The target is a YlxR domain-containing protein from Microbacterium: MNPVRMCVGCRTRAPRSALLRVVAVEANVIPDERATMPGRGAWVHETHECVDAALRRRAFVRALRVSGPLDTQTIEKRLNGYGQKVNGSK

The starting binder is a nanobody (VHH): QVQLQESGGGLVQPGGSLRLSCAASGFTFSDYGMSWVRQAPGEGREWVSTISPNGGRKYYADSVEGRFTIARDNVKNTLYLLMDSLKSDDTAVYYCARTYLDDDGDPKEYWGQGTQVTVSS

Here is the predicted structure of the unmutated complex.
């Protein structure tokens, strides 16, 4: 059975293979593509719709159980292709 | 108050079909993704299928993919599960679920009372 997790953006259960895991590292929301980073994670569809909904609802702060604001620039840049394009040597 | 009420279960022979319905009230149905979950006697709950708020994403457990279809009607506030090619292993109580994030950051669900599906010759 494929494990399911809740997308913190659209608040629905989905197979974990359909979701991006994120973790909090020094007040930053860091994508964990291989789901191998230690610590508590949250799950979100890798779409503007779901990431924006999670941001509006402050769902990353709640789901990651952090006490302060989180810097979300890394995941936002990933959605816009900004950071990925820099390292796209194919 | 969030209310979910499942219906449409019954006794069918192997290879048969059923359509389950879930009437939703007490929340803005179109803002939430919805799931079907089932529980066979003496077993834990098994996730079956999920549909996104606007219906654009649908997911199925491997055990039902190709046989079950999830659908929603956001005008009537109703969730559906169309079940074809039913097998004895599909015998279970089927629940409609809406997932939310609780105050501690843990996923939880609102559940209906369930509807019994029995597949038997």
């Amino acid at each position: 059975m494929n494990p399911v997790r809740m997308c913190v953006g659209c608040r629905t259960r989905a197979p974990r293979s359909a979701l991006l895991r994120v973790v909090a590292v020094e007040a930053n929301v860091i994508p964990d593509e291989r789901a191998t980073m230690p610590g508590r994670g949250a799950w979100v569809h890798e779409t503007h719709e779901c990431v924006d909904a999670a941001l509006r609802r402050r769902a990353f702060v709640r789901a990651l159980r952090v006490s302060g604001p989180l810097d979300t620039q890394t995941i936002e840049k990933r959605l816009n292709g900004y950071g990925q394009k820099v390292n796209g040597s194919k | 108050q969030v209310q979910l009420q499942e219906s449409g279960g019954g006794l069918v022979q192997p290879g048969g079909s059923l359509r389950l319905s879930c009437a939703a009230s007490g929340f803005t149905f179109s803002d939430y993704g919805m799931s079907w979950v089932r529980q066979a006697p003496g077993e834990g709950r098994e996730w079956v299928s999920t549909i996104s708020p606007n219906g654009g994403r649908k997911y199925y457990a491997d055990s039902v993919e190709g046989r079950f279809t999830i659908a929603r009607d956001n005008v009537k506030n109703t969730l559906y599960l169309l079940m074809d090619s039913l097998k004895s292993d599909d015998t279970a109580v089927y629940y409609c679920a809406r997932t939310y994030l609780d105050d501690d950051g843990d996923p939880k669900e609102y559940w209906g009372q369930g509807t019994q599906v029995t597949v038997s010759s």

Residues are numbered sequentially along each chain, without an antibody numbering scheme. The site is rich in arginine: the target's Arg11, Arg13, Arg40, Arg62 and Arg65 accompany nonpolar surface from Val4, Met6 and Pro15. The binder's CDR3 loop meets Met6 and most of these arginines, while CDR2 lies against the target strand bearing Pro15. All structures and outcomes described here are computed, plausible but untested by experiment.

## Glycine at 104

The first candidate has glycine in place of Asp104, a CDR3 residue whose backbone hydrogen-bonds to target Arg65. With this modification, predicted affinity falls sharply, and no reliable pose emerges. Glycine retains the backbone atoms, but its flexibility may leave them poorly positioned.

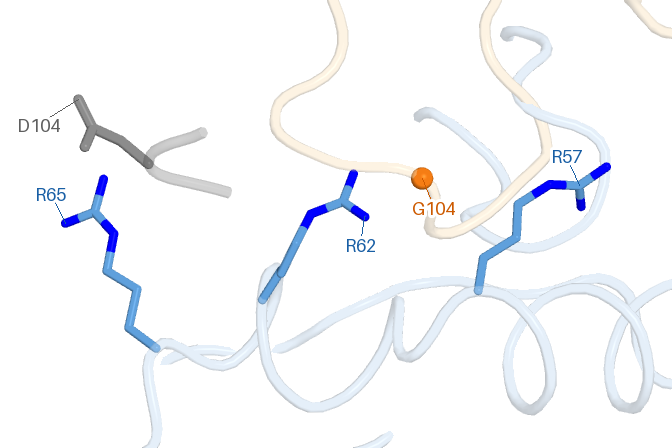
Glycine (orange) in place of Asp104 (gray), overlaid on the incumbent's pose, with target Arg57, Arg62 and Arg65 in blue. Dashes in these pictures mark polar contacts in a single prediction; some don't hold up in repeat predictions, and the text doesn't count them.

## Leucine at 33

Next comes leucine in place of Gly33, which in CDR1 grazes target Cys10, Arg11 and Thr12. The modelled hold is far looser, and the binder's placement uncertain. There is probably too little room here for a bulky side chain.

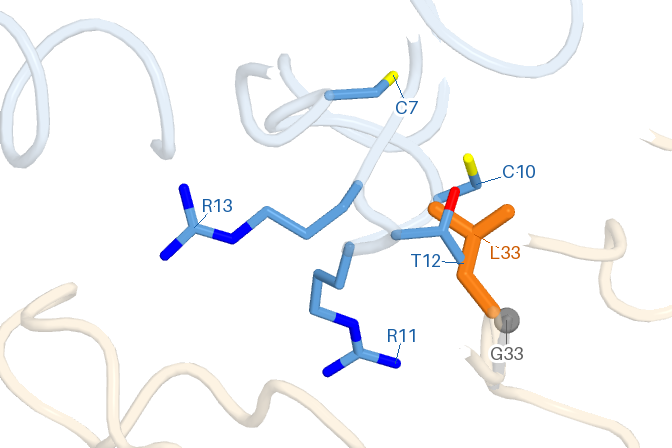
Leucine in place of Gly33, overlaid on the incumbent's pose near target Cys10, Arg11 and Thr12.

## Glutamate at 99

This candidate carries glutamate in place of Thr99, a CDR3 residue resting against target Met6 and Arg13. When it is modelled, the complex is destabilized and lacks a dependable pose. An acid should complement arginine, but glutamate may be too long for the space.

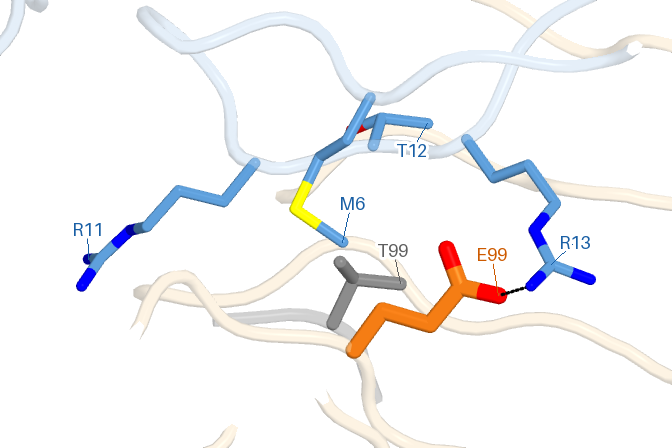
Glutamate in place of Thr99, with target Met6, Arg11, Thr12 and Arg13.

## Proline at 101

Proline in place of Leu101 removes a CDR3 residue that contacts target Met6, Ala59, Arg62 and Ala63 and hydrogen-bonds through its backbone to Arg62. The model indicates a much weaker interface, with no settled arrangement. Proline likely sacrifices nonpolar contact while constraining the backbone.

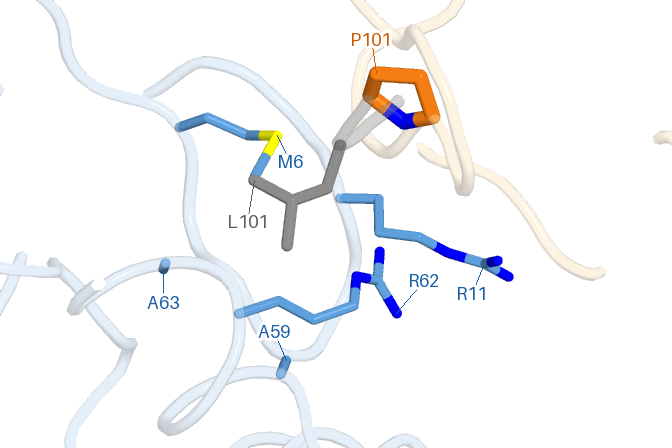
Proline in place of Leu101, overlaid on the incumbent's pose near target Met6, Ala59, Arg62 and Ala63.

## Phenylalanine at 107

Phenylalanine in place of Pro107 alters a CDR3 contact with target Met6. This candidate is predicted to bind far more weakly than the incumbent, still the starting design. Its contacts are uncertain; the larger ring may crowd the methionine, or the loop may need proline's rigidity.

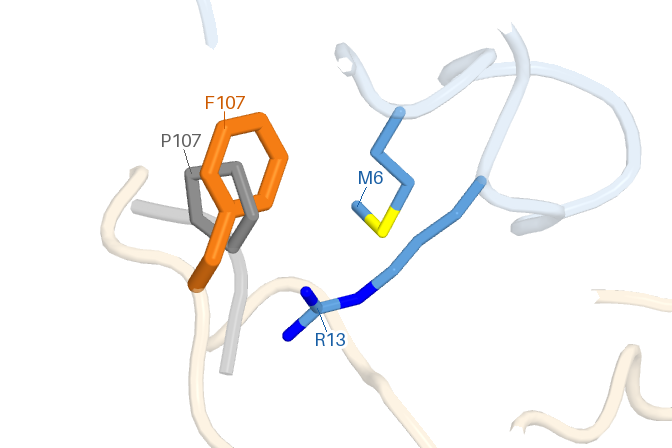
Phenylalanine in place of Pro107, with target Met6 and Arg13.

## Asparagine at 59

In CDR2, Tyr59 lies against target Ala14, Pro15 and Ala18 and hydrogen-bonds to His45. With asparagine in place of Tyr59, computed affinity drops steeply, leaving no trustworthy pose. Asparagine is probably too short to cover that patch or reach the histidine.

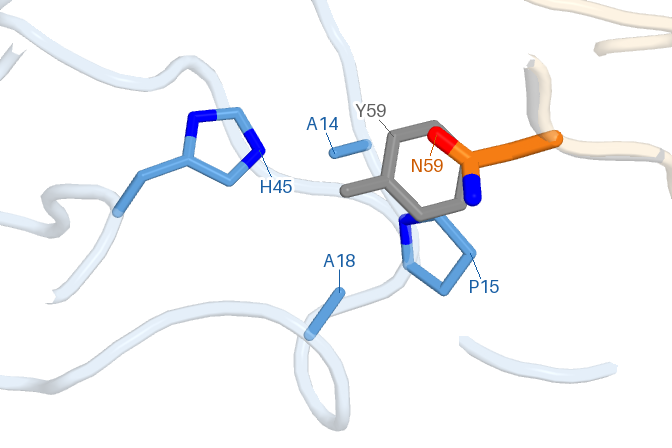
Asparagine in place of Tyr59, overlaid on the incumbent's pose near target Ala14, Pro15, Ala18 and His45.

## Histidine at 34

The substitution is histidine in place of Met34, a CDR1 residue that only brushes target Thr12. The predicted hold is tighter, and this candidate becomes the incumbent. His34 makes no persistent target contact, so contacts do not explain the gain. This position usually faces into the nanobody fold and might influence loop shape.

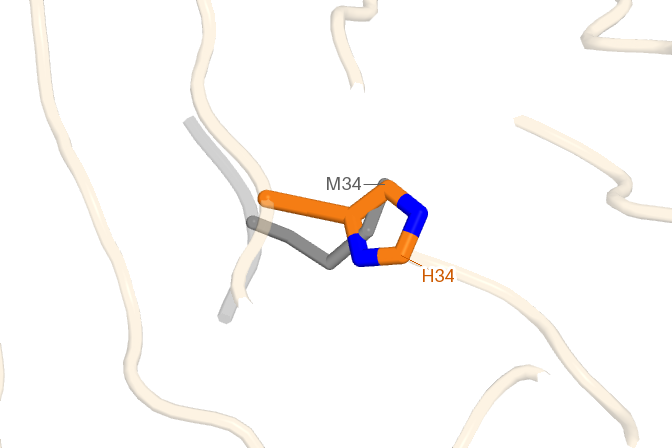
Histidine in place of Met34, with no target residue near enough to show.

## Glutamine at 100

With His34 carried forward, glutamine in place of Tyr100 changes a CDR3 residue in marginal contact with target Met6. The modelled complex is greatly destabilized, and its geometry is unresolved. So slight a contact hardly explains the loss; the ring may help support the loop.

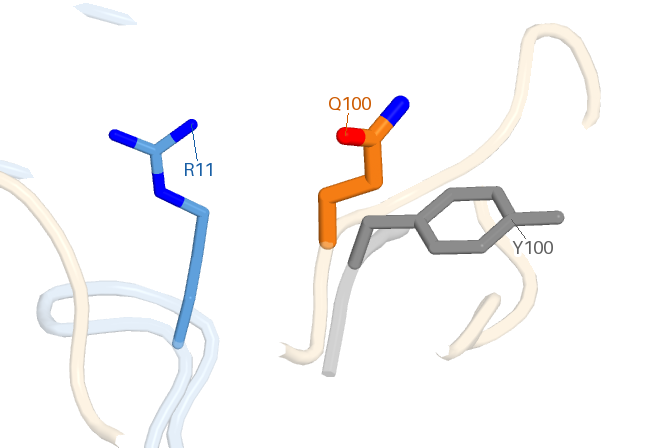
Glutamine in place of Tyr100, with target Arg11.

## Tyrosine at 53

Tyrosine in place of Pro53 enlarges a CDR2 residue that sits against target Cys10. According to the model, the interface weakens severely. No clear pose results, perhaps because the aromatic ring cannot fit so near the target.

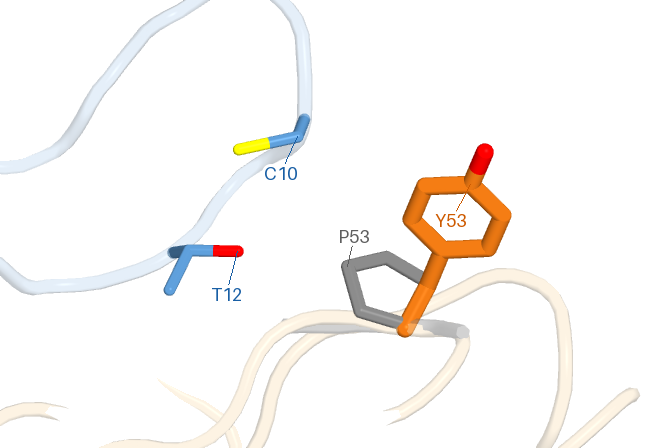
Tyrosine in place of Pro53, overlaid on the incumbent's pose near target Cys10 and Thr12.

## Glutamine at 104

Glutamine in place of Asp104 revisits the backbone contact with target Arg65. This candidate is expected to bind about as strongly as the incumbent, which is retained. The backbone hydrogen bond survives, suggesting that negative charge is dispensable here in this design.

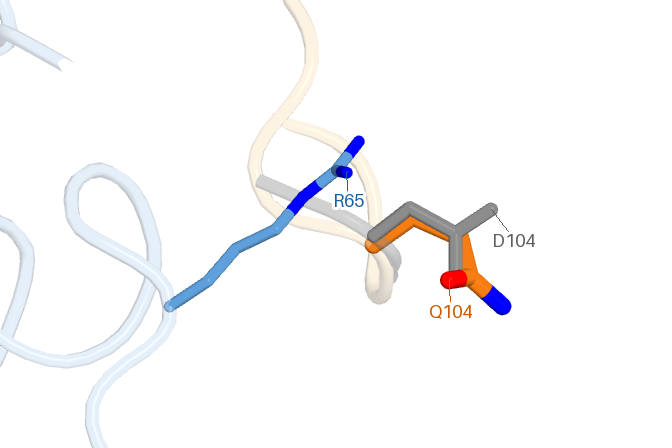
Glutamine in place of Asp104, with target Arg65.

## Phenylalanine at 101

Phenylalanine in place of Leu101 puts a ring where leucine meets target Met6 and the helix bearing Ala59, Arg62 and Ala63. Predicted affinity falls a long way, and the binder cannot be placed reliably. Together with the proline result, this suggests that shape matters here as well as hydrophobicity.

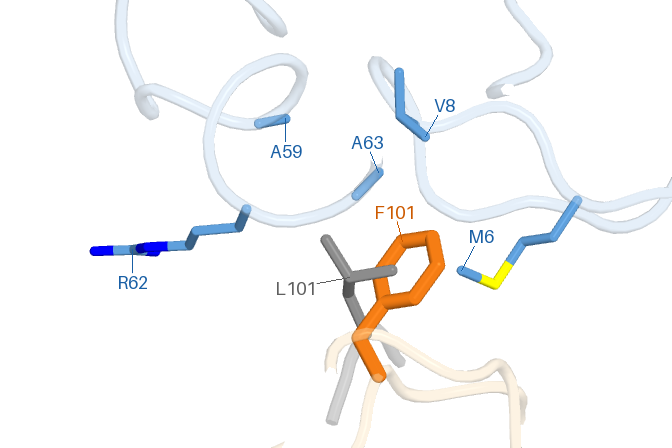
Phenylalanine in place of Leu101, with target Met6, Val8, Ala59, Arg62 and Ala63.

## Threonine at 104

Here the change is threonine in place of Asp104, the backbone partner of target Arg65. The computed hold is much looser, without a well-defined pose. Since glutamine is tolerated, the loop may need a conformation that neither β-branched threonine nor flexible glycine maintains.

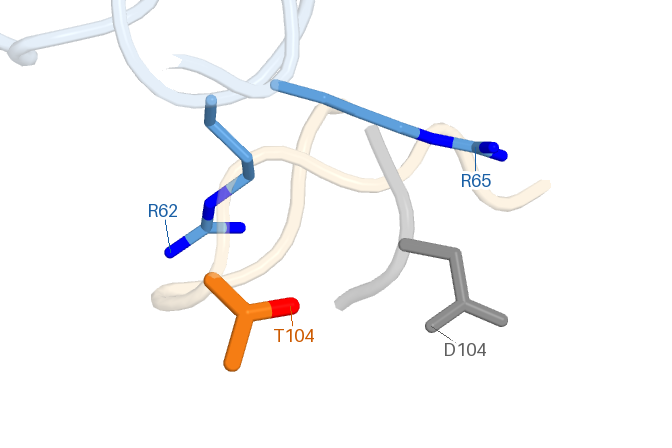
Threonine in place of Asp104, overlaid on the incumbent's pose near target Arg62 and Arg65.

## Asparagine at 32

Asparagine in place of Tyr32 removes a CDR1 ring that leans on target Arg11. In the model the complex is strongly destabilized, and new contacts cannot be assigned. A small amide probably cannot replace the broad surface that tyrosine offers arginine.

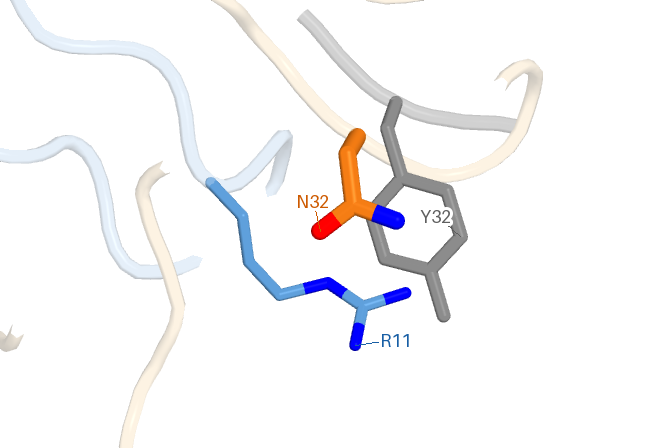
Asparagine in place of Tyr32, with target Arg11.

## Isoleucine at 103

Isoleucine in place of Asp103 alters a CDR3 residue with no lasting target contact. The model predicts a far weaker interface of uncertain structure. Direct contacts offer no explanation, though aspartate may favor the loop's turn or attract the basic site from a distance.

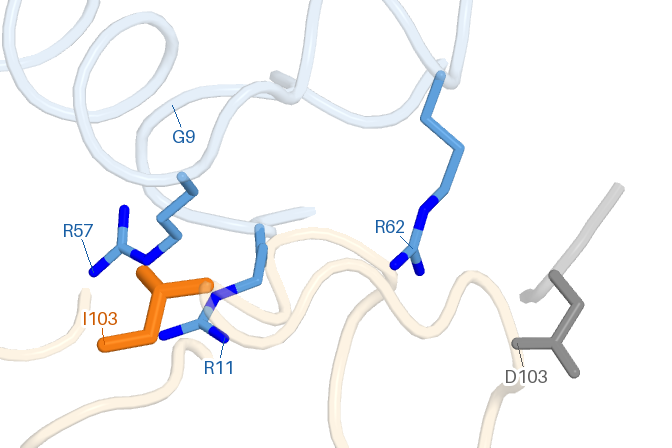
Isoleucine in place of Asp103, overlaid on the incumbent's pose near target Arg11, Arg57 and Arg62.

## Aspartate at 99

This candidate has aspartate in place of Thr99, which adjoins target Met6 and Arg13. It is predicted to bind far more strongly than the incumbent and replaces it. Asp99 keeps both contacts, adding a salt bridge to target Arg13 and a hydrogen bond to that residue's backbone. One methylene shorter than glutamate, aspartate seems to deliver its charge at a suitable distance.

Nearby, binder Ser35 gains a hydrogen bond to target Arg13, and binder Tyr100 now rests on and hydrogen-bonds to target Arg11. Binder Tyr32 leaves that arginine, while binder Thr50 loses its contact with target Thr12 and its hydrogen bond to the Arg13 backbone.

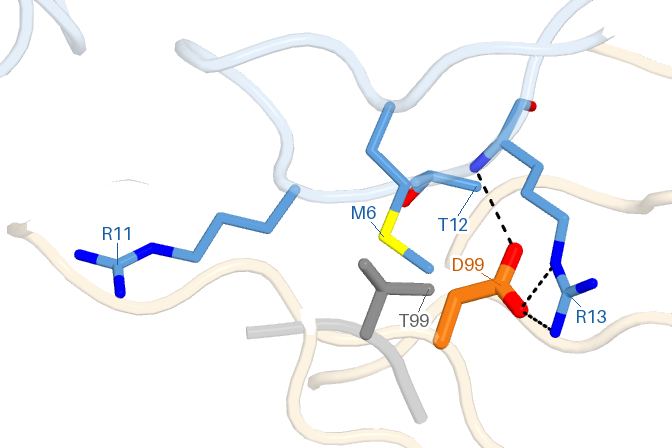
Aspartate in place of Thr99, with target Met6, Arg11, Thr12 and Arg13.

## Threonine at 53

With His34 and Asp99 retained, the next substitution is threonine in place of Pro53, which now just skims target Thr12. The predicted hold is about as tight, and the incumbent stands. Thr53 has no consistent target contact, so a compact residue appears tolerable at this edge.

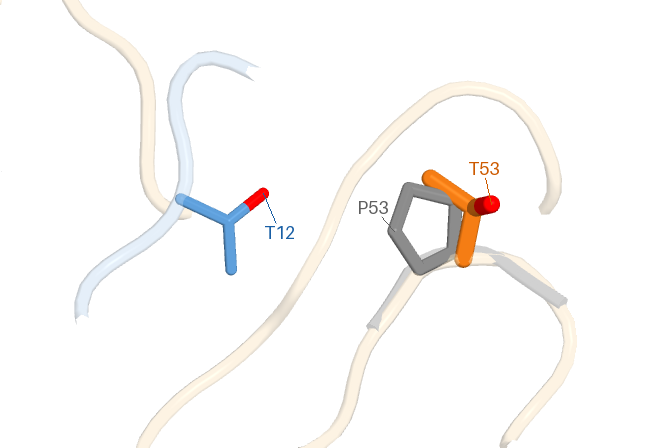
Threonine in place of Pro53, with target Thr12.

## Glycine at 99

Glycine in place of Asp99 deletes the side chain that touches target Met6 and pairs with Arg13. Once modelled, the complex is far less stable. The binder shifts, and Gly99 forms a backbone-to-backbone hydrogen bond with target Arg11. Binder Ser35 and Tyr100 lose their links to target Arg13 and Arg11, respectively, suggesting that aspartate also organizes its neighbors.

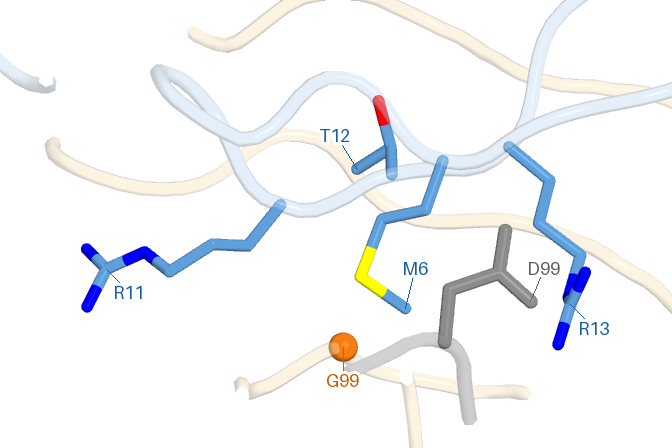
Glycine in place of Asp99, with target Met6, Arg11, Thr12 and Arg13.

## Histidine at 100

Histidine in place of Tyr100 exchanges the residue that lies on and hydrogen-bonds to target Arg11. Predicted binding roughly matches that of the incumbent, which is kept. His100 preserves both interactions and adds a backbone-to-backbone hydrogen bond with that arginine. Binder Asp103 and Asp104, however, lose their respective salt bridges to target Arg11 and Arg62, possibly offsetting the gain.

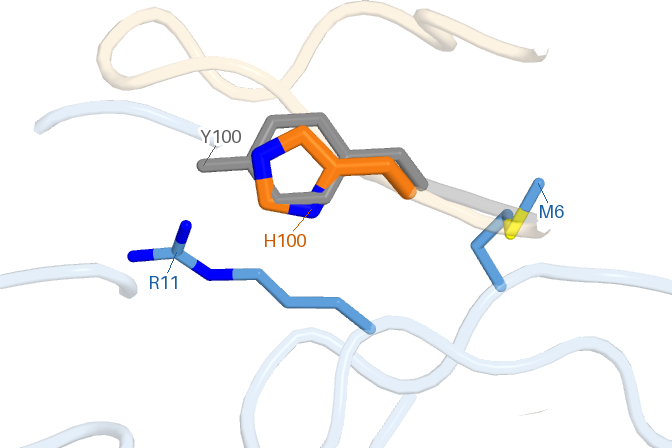
Histidine in place of Tyr100, with target Met6 and Arg11.

## The resulting design

The best design combines histidine in place of Met34 with aspartate in place of Thr99. It is predicted to bind far better than the starting nanobody, through a confidently modelled interface.

Its sequence is: QVQLQESGGGLVQPGGSLRLSCAASGFTFSDYGHSWVRQAPGEGREWVSTISPNGGRKYYADSVEGRFTIARDNVKNTLYLLMDSLKSDDTAVYYCARDYLDDDGDPKEYWGQGTQVTVSS

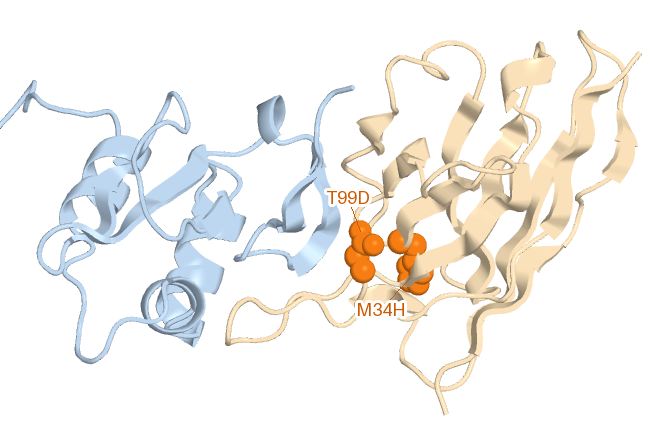
The final complex, with the target pale blue, the binder pale orange, and binder His34 and Asp99 as orange spheres.

The predictions favor an acidic CDR3 fitted closely to the target's arginines. Binder Asp99, supported by Ser35 and Glu109, engages target Arg13, while binder Asp103, Asp104 and Asp106 pair with target Arg11, Arg62 and Arg65, respectively. Position 100 suits a ring that can hydrogen-bond, either tyrosine or histidine, and position 101 suits leucine, which now meets target Met6, Val8 and Arg11. Binder Trp47 and Tyr59 supply aromatic cover around target Pro15, and binder His34 appears to help indirectly.

The predictions disfavor glutamate or glycine at binder position 99, bulky replacements at 33, 53 and 107, and proline or phenylalanine at 101. They also argue against trading the tyrosines at 32, 59 and 100 for amides, and against isoleucine at 103 or glycine or threonine at 104. Most of these limits come from designs lacking Asp99, but together they suggest that complementary charge helps most when side-chain length and loop shape also fit the site.